Designing a minibinder against the ParE toxin

The target was the ParE toxin of the parDE type II toxin-antitoxin system from an unclassified Butyrivibrio.

Target sequence: MNVFEVKATTQAEEQIREIAYHISVTLQAPDAAAAMLDDLDEAFETISKNPERQFLVEEEPWHSEGVRKIKVKNYLVYFWIDIEHAAVQVTGVCYAKRDQKKFLSKMDLH

Starting binder sequence: MRKRRRGKKGGGEFSEEDLLIEAMIAYLESLEKMIKSMKRNLKNPKGLSPKTKEALIKDSKEQLERTIELLREYMDEEELQEVLKEVFA

In silico complex, binder last:
């Protein structure tokens, strides 16, 4: 019904590029990098349609600020819902096994 | 420094150099496939931004060029052009 525009912060776009570069170049696995990017495209479509179905981050202050996460295989995508602009702001993308508290502490919301 | 791609060894078994060459060729093929996939998907309005996809295409093309330059150390230009013809076919 309602479809939100999905936006990403500069930080989140840099994180996506860095992850894909690492898989493609450092690990020499471009097929895996392409698959990961396809999975992210699918996740972006999911949160454009049903962003409110995704779990809130439990840690404060992100919980109170409405930051949510969606798991995409080995990755977490953090975002919040900008109701005023009918948009979803993606704020972070990282490996799910990474220290999430440390990641969140450095995450830009805008 | 002499480069040999097709020297016979022990009845035609792969050498360590031959394995490295084949890995670089497979890497080139994977990079080209990734580039083609992202180019086809540039206009997807619901996916990652075109800016991000274009940056990744550029990164992949730079890696293609670097890997091609490395391959020149292991084969002559005629062999290289045969390989590239197949990779970019």
């Amino acid at each position: 019904m309602n479809v939100f525009e999905v936006k990403a912060t500069t930080q989140a776009e840099e994180q996506i590029r860095e992850i894909a570069y690492h898989i493609s170049v450092t690990l020499q696995a471009p097929d895996a990098a392409a698959a990961m990017l396809d999975d992210l495209d699918e996740a972006f479509e999911t949160i454009s349609k049903n962003p409110e179905r995704q779990f809130l981050v439990e840690e404060e202050p992100w919980h109170s600020e409405g930051v949510r996460k969606i798991k995409v295989k080995n990755y977490l995508v953090y975002f919040w819902i900008d109701i005023e602009h009918a948009a979803v702001q993606v704020t972070g993308v990282c490996y799910a096994k990474r220290d999430q508290k440390k990641f969140l502490s450095k995450m830009d919301l805008h | 420094m002499r480069k040999r791609r097709r020297g016979k060894k022990g009845g035609g078994e792969f050498s360590e150099e031959d394995l490295l060459i084949e890995a670089m060729i497979a890497y080139l093929e994977s990079l080209e496939k990734m580039i083609k996939s992202m180019k086809r998907n540039l206009k997807n309005p619901k996916g990652l931004s075109p800016k991000t996809k274009e940056a990744l295409i550029k990164d992949s093309k730079e890696q293609l060029e670097r890997t091609i330059e490395l391959l020149r150390e292991y084969m002559d230009e005629e062999e290289l052009q045969e390989v590239l013809k197949e990779v970019f076919a």

All structures and outcomes here came from a prediction model, and real binding may differ.

1. The first mutant changed the binder's Leu31 to Tyr, in helix 1, where the leucine rested against target Pro30. The change was predicted to hurt binding. The tyrosine kept that contact and hydrogen-bonded to target Ser24, but binder Met34 lost touch with Pro30, so the larger ring may have crowded its neighbor.

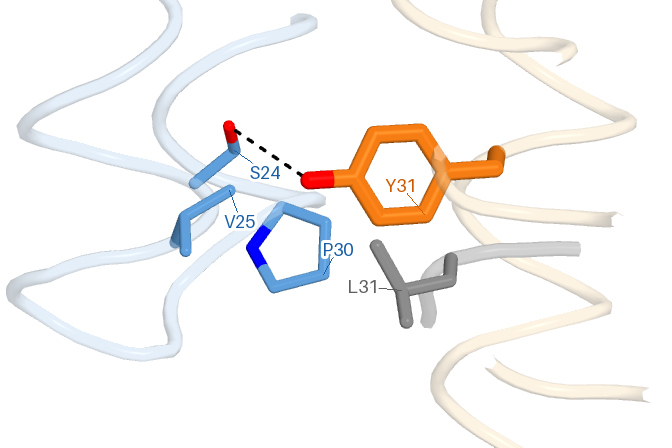
Leu31 to Tyr near target Ser24, Val25 and Pro30, with the old side chain gray, the new one orange and target residues blue. Throughout, dashed lines are the polar contacts of just the one model drawn; the text follows the consensus of the predictions, so the two can differ.

2. Next came binder Met34 to Glu and Leu56 to Tyr. Met34 lay against target Ser24, Pro30, Ala33 and Ala34, while Leu56, in helix 2, met target Arg17 and Leu37. In the model, the pair seemed to hurt badly. No reliable complex emerged. A charge on that largely nonpolar patch could have been costly, as could the bulkier ring.

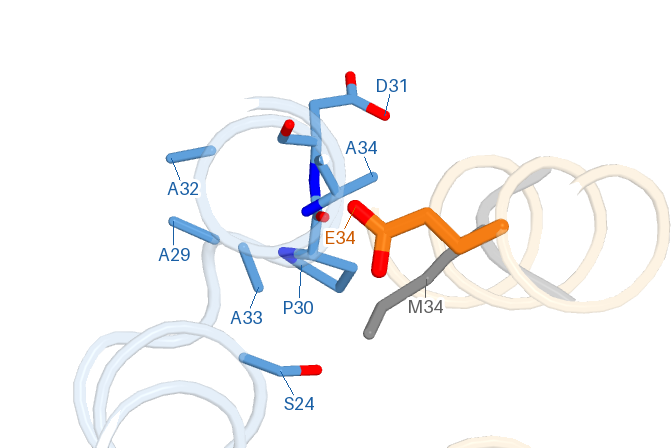
Met34 to Glu, overlaid on the earlier pose near target Ser24, Pro30, Ala33 and Ala34.

3. This mutant combined binder Asp59 to Leu, Gln63 to Asn and Phe88 to Asn. Asp59 formed a salt bridge with target Arg17 and touched Tyr21, Gln63 met target Val25, and Phe88, in helix 3, had no consistent partner. Together, they appeared to strongly disfavor predicted binding. The binder's position became uncertain, perhaps partly because leucine cannot pair with arginine's charge.

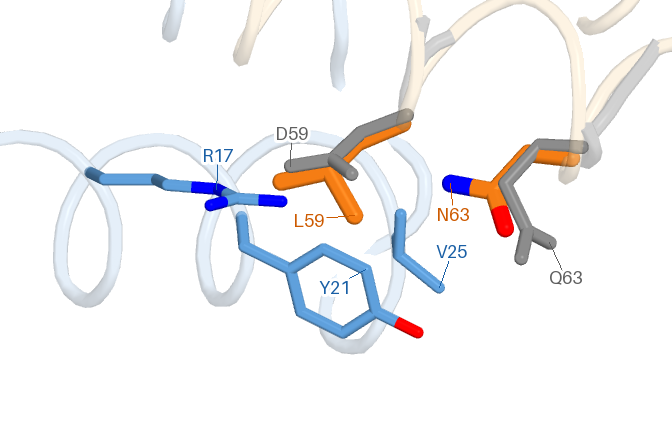
Asp59 to Leu and Gln63 to Asn, overlaid on the earlier pose near target Arg17, Tyr21 and Val25.

4. Binder Asn44 to Arg came with Leu48 to Pro. Asn44, late in helix 1, grazed target Asp41. Leu48, in the following loop, touched target Ile16, Leu37 and Phe44, and its backbone hydrogen-bonded to Asp41. The prediction was that the pair strengthened binding, and this became the working design. Arg44 formed a salt bridge with target Asp41, a plausible source of the gain, while Pro48 sat against target Ile16 and Leu40.

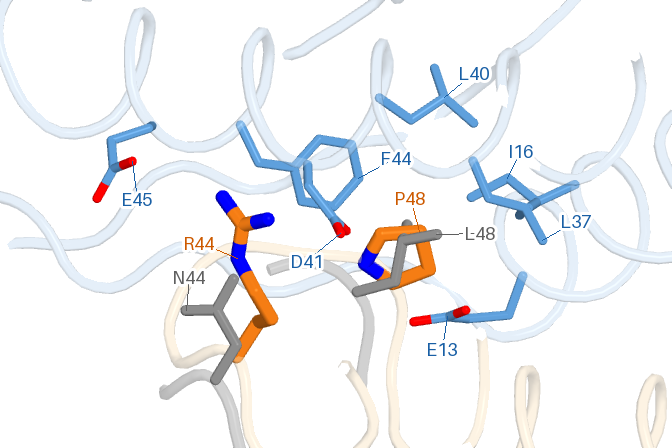
Leu48 to Pro and Asn44 to Arg, with target Ile16, Leu40, Asp41 and Phe44.

5. Helix 2 of the binder took Ala55 to Gly, Asp59 to Arg and Gln63 to Leu. Ala55 and Asp59 had engaged target Arg17, and Gln63 target Val25. These changes were predicted to hurt binding severely. The model could not settle on an arrangement. Arg59 may have repelled target Arg17, and glycine tends to loosen helices.

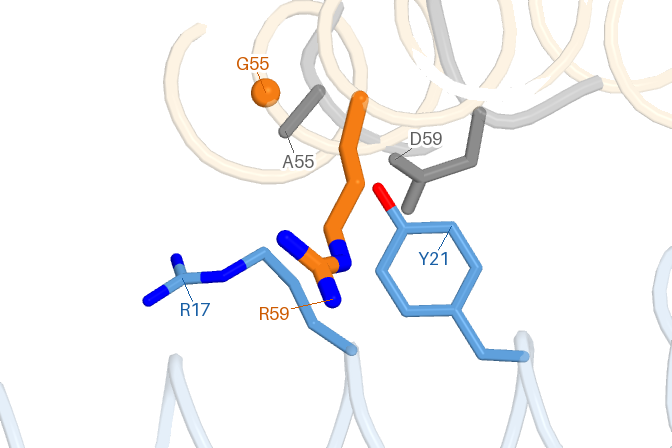
Asp59 to Arg and Ala55 to Gly, with target Arg17 and Tyr21.

6. Binder Tyr27 to Phe, Leu31 to Phe and Ser49 to Ala followed. Tyr27 and Leu31 both touched target Pro30, Tyr27 also met Gln28, and Ser49's backbone hydrogen-bonded to target Glu13. Computationally, the set seemed to hurt a great deal. It left no dependable structure to inspect, though the lost hydroxyls or a ring at 31 could have been responsible.

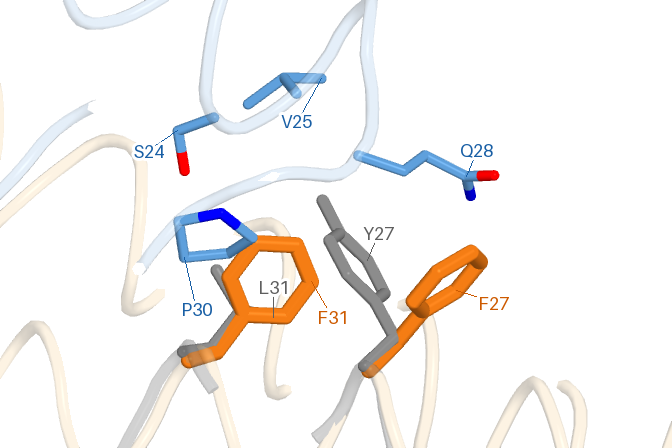
Tyr27 to Phe and Leu31 to Phe, overlaid on the earlier pose near target Ser24, Gln28 and Pro30.

7. Binder Arg44 to Met replaced the salt-bridge partner of target Asp41. Taken on its own, it appeared to disfavor binding in the model. Methionine found no lasting contact, and nearby contacts rearranged, suggesting that arginine's charge mattered in this design.

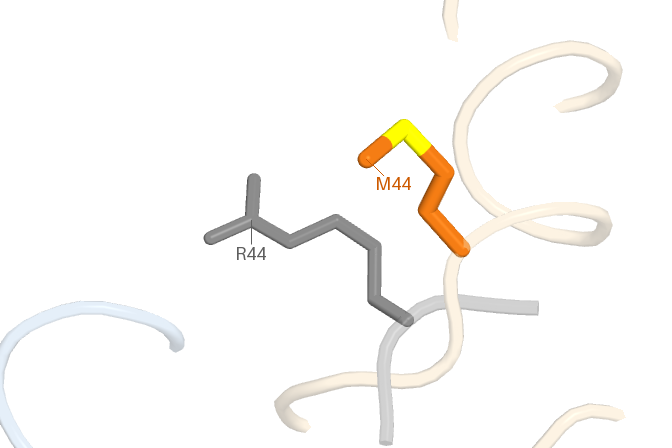
Arg44 to Met, with the old binder overlaid on the new pose and no target residue close enough to draw.

8. Binder Asp59 to Glu lengthened the acid that met target Arg17 and Tyr21. The expectation from the model was much weaker binding. Glu59 still touched Tyr21 but lost the salt bridge, and binder Ala55 also parted from Arg17. The longer chain apparently suited this particular geometry poorly.

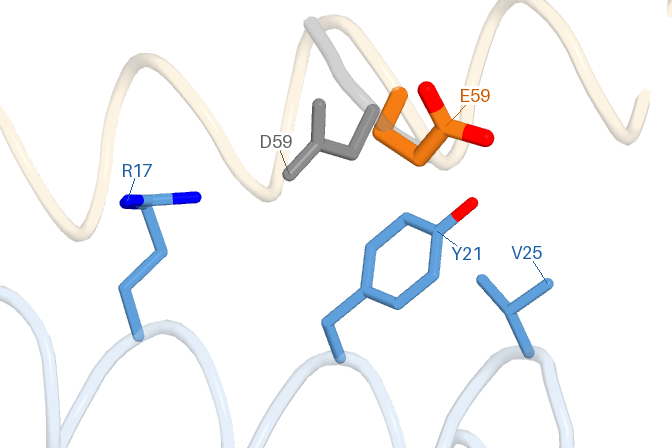
Asp59 to Glu, with target Arg17, Tyr21 and Val25.

9. This mutant made binder Tyr27 to Val, Leu31 to Trp and Met34 to Phe, all at residues surrounding target Pro30. The changes were computed to hurt binding greatly. No trustworthy placement was found. The new rings may have been too bulky, or valine too short to replace tyrosine.

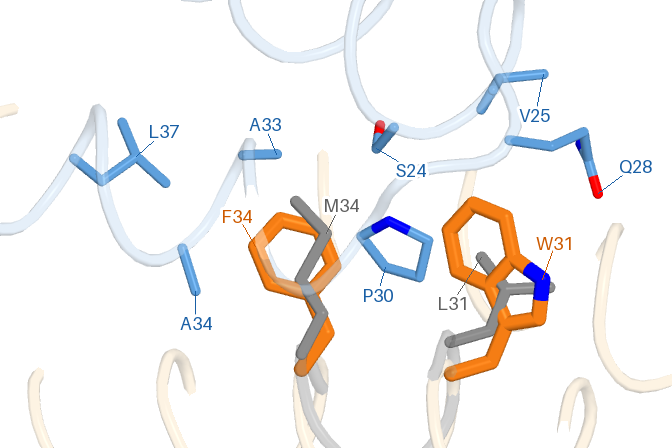
Met34 to Phe and Leu31 to Trp, with target Ser24, Pro30, Ala33 and Ala34.

10. Binder Pro45 to Phe altered a loop residue with no regular partner, while Gln63 to Ser shortened the one touching target Val25. The pair seemed to hurt predicted binding sharply. Neither new side chain held a contact, and binder Arg44 lost its salt bridge. Those losses probably outweighed new hydrogen bonds between binder Ser30 and target Asp31.

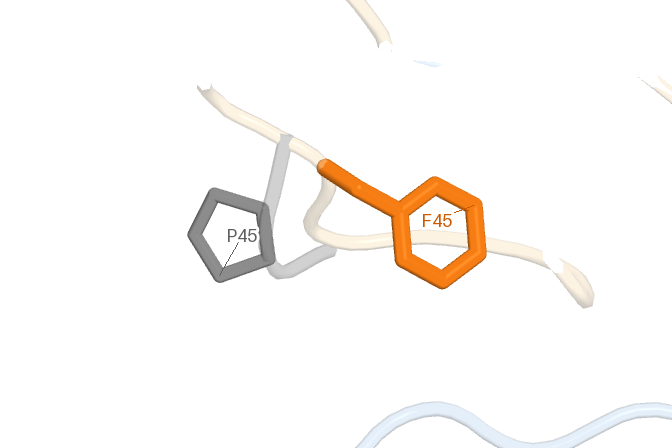
Pro45 to Phe, with no target residue close enough to draw.

11. Binder Pro45 to Phe returned, alongside Pro48 to Leu and Asp59 to Glu. Pro45 had no steady partner, Pro48 touched target Ile16 and Leu40, and Asp59 paired with target Arg17. Together, they appeared to strongly favor modelled binding, giving a new working design. Phe45 now nestled against target Leu40, Asp41 and Phe44, Leu48 met target Glu13, and Glu59 held the Arg17 salt bridge, although Arg44 lost its own. Phe45 and Glu59 had each appeared in poorer mutants, so context evidently mattered. Removing Pro48 may have freed the loop to seat the ring.

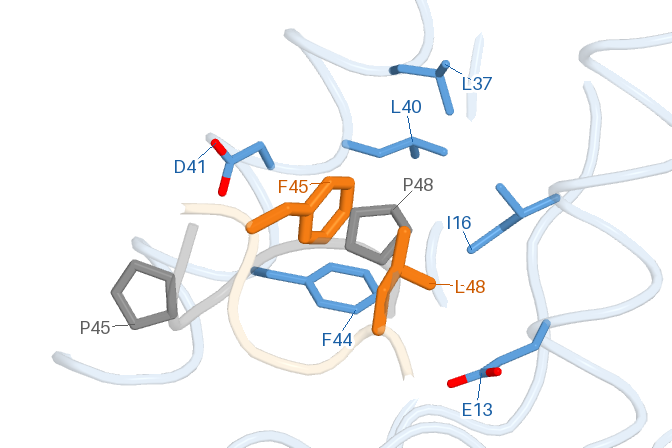
Pro48 to Leu and Pro45 to Phe, with target Glu13, Leu40, Asp41 and Phe44.

12. Binder Glu59 to Gln removed the charge that paired with target Arg17. The model's estimate was that this strengthened binding, and it joined the working design. Gln59 hydrogen-bonded to both the side chain and backbone of Arg17 and lay against target Tyr21. An amide can donate as well as accept hydrogen bonds, which likely made up for the salt bridge.

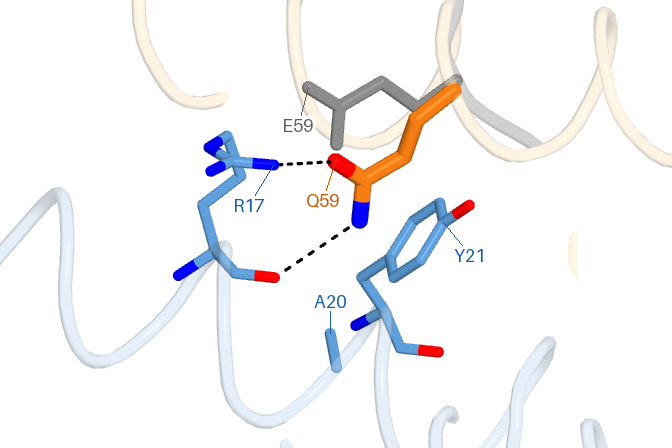
Glu59 to Gln, with target Arg17, Ala20 and Tyr21.

13. Next were binder Ser30 to Ala, Arg44 to Glu and Gln59 to Asp. Ser30 touched target Pro30, Arg44 now only brushed target Asp41, and Gln59 held target Arg17. The changes were predicted to hurt binding badly. The complex became ill-defined. Glu44 may have repelled Asp41, and aspartate lacks glutamine's hydrogen-bond donor.

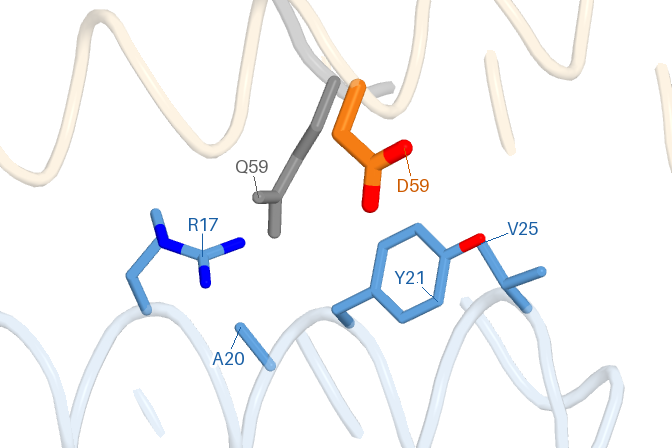
Gln59 to Asp, overlaid on the earlier pose near target Arg17 and Tyr21.

14. Binder Lys33 to Tyr was paired with Ser49 to Phe. Lys33 skimmed target Asp31, while Ser49 hydrogen-bonded to target Glu13 through backbone and side chain. In the prediction, they seemed to hurt considerably. Tyr33 met target Asp31 and Ala34, and Phe49 met target Ala8, Glu13, Ile16 and Phe44, but the binder shifted. Losing the Glu13 bonds and binder Tyr27's bond to target Ser24 probably cost more than the rings added.

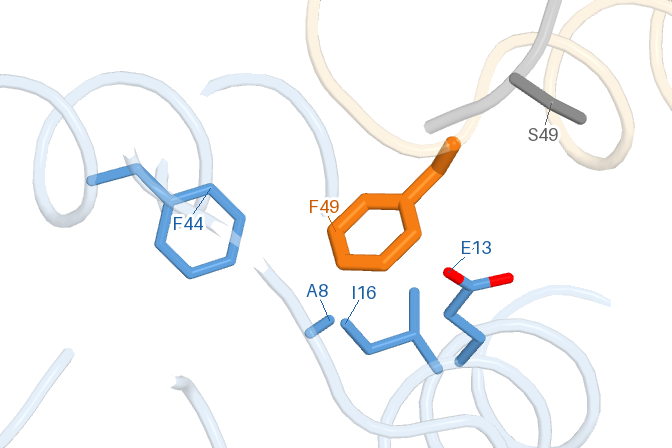
Ser49 to Phe near target Ala8, Glu13, Ile16 and Phe44, with the old binder overlaid on the new pose.

15. Binder Tyr27 to Leu and Leu31 to Ile changed neighbors of target Pro30. Tyr27 also touched target Gln28 and hydrogen-bonded to the Ser24 backbone. Jointly, they appeared to disfavor computed binding heavily. The model offered no convincing complex. Leucine cannot make tyrosine's hydrogen bond, though isoleucine's branching might also have interfered.

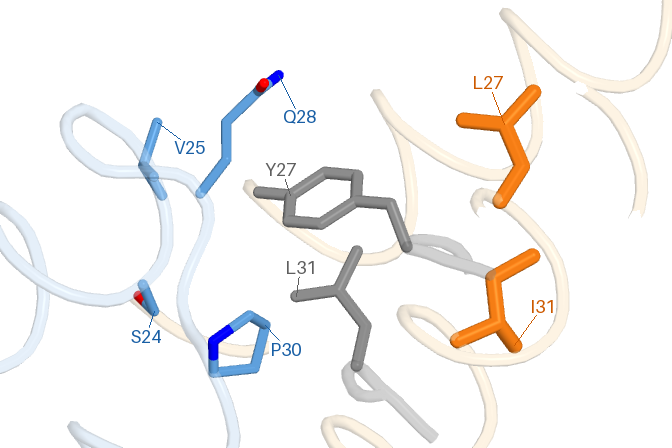
Tyr27 to Leu and Leu31 to Ile, overlaid on the earlier pose near target Ser24, Gln28 and Pro30.

16. Binder Gln59 to Val replaced the amide that engaged target Arg17 and Tyr21. Much weaker binding was predicted. Valine kept only the Tyr21 contact, and although binder Thr52 picked up a hydrogen bond to Arg17, this apparently could not replace glutamine's.

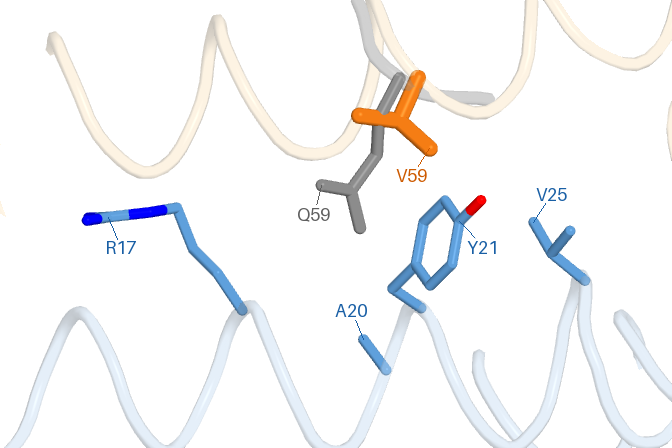
Gln59 to Val, with target Arg17, Ala20 and Tyr21.

17. Binder Phe45 to Tyr came with Gln59 to Glu. Phe45 had rested on target Leu40, Asp41 and Phe44, and Gln59 on target Arg17 and Tyr21. The changes were expected to hurt binding severely. The binding mode became uncertain. Because this mutant differed from mutant 11 only at position 45, the added hydroxyl likely fit that site poorly.

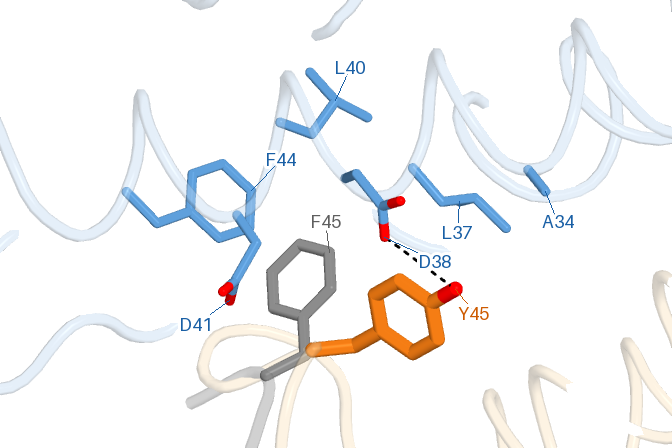
Phe45 to Tyr, with target Leu37, Leu40, Asp41 and Phe44.

The best design overall was mutant 12, carrying Asn44 to Arg, Pro45 to Phe and Asp59 to Gln. It had a confidently modelled interface and was predicted to bind far better than the start.

Final binder sequence: MRKRRRGKKGGGEFSEEDLLIEAMIAYLESLEKMIKSMKRNLKRFKGLSPKTKEALIKQSKEQLERTIELLREYMDEEELQEVLKEVFA

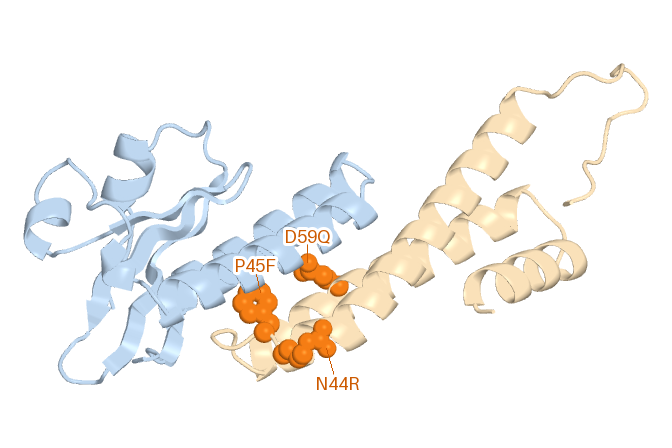
The final complex, with the target pale blue, the binder pale orange and side chains that differ from the start as orange spheres.

Against this target, the predictions favored phenylalanine at binder position 45, covering target Leu40 and Phe44, in a loop with leucine at 48. They favored Gln59 for hydrogen bonding to target Arg17, with Ala55 and Leu56 alongside, and a small polar Ser49 facing target Glu13. Around target Pro30, they favored keeping the binder's Tyr27, Leu31 and Met34, although most evidence there came from combined substitutions. Arg44 was preferred over methionine while it reached target Asp41, a salt bridge absent from the final design. The model argued against tyrosine at binder positions 31 and 45, against valine at 59, and against adding bulky rings at the expense of existing hydrogen bonds.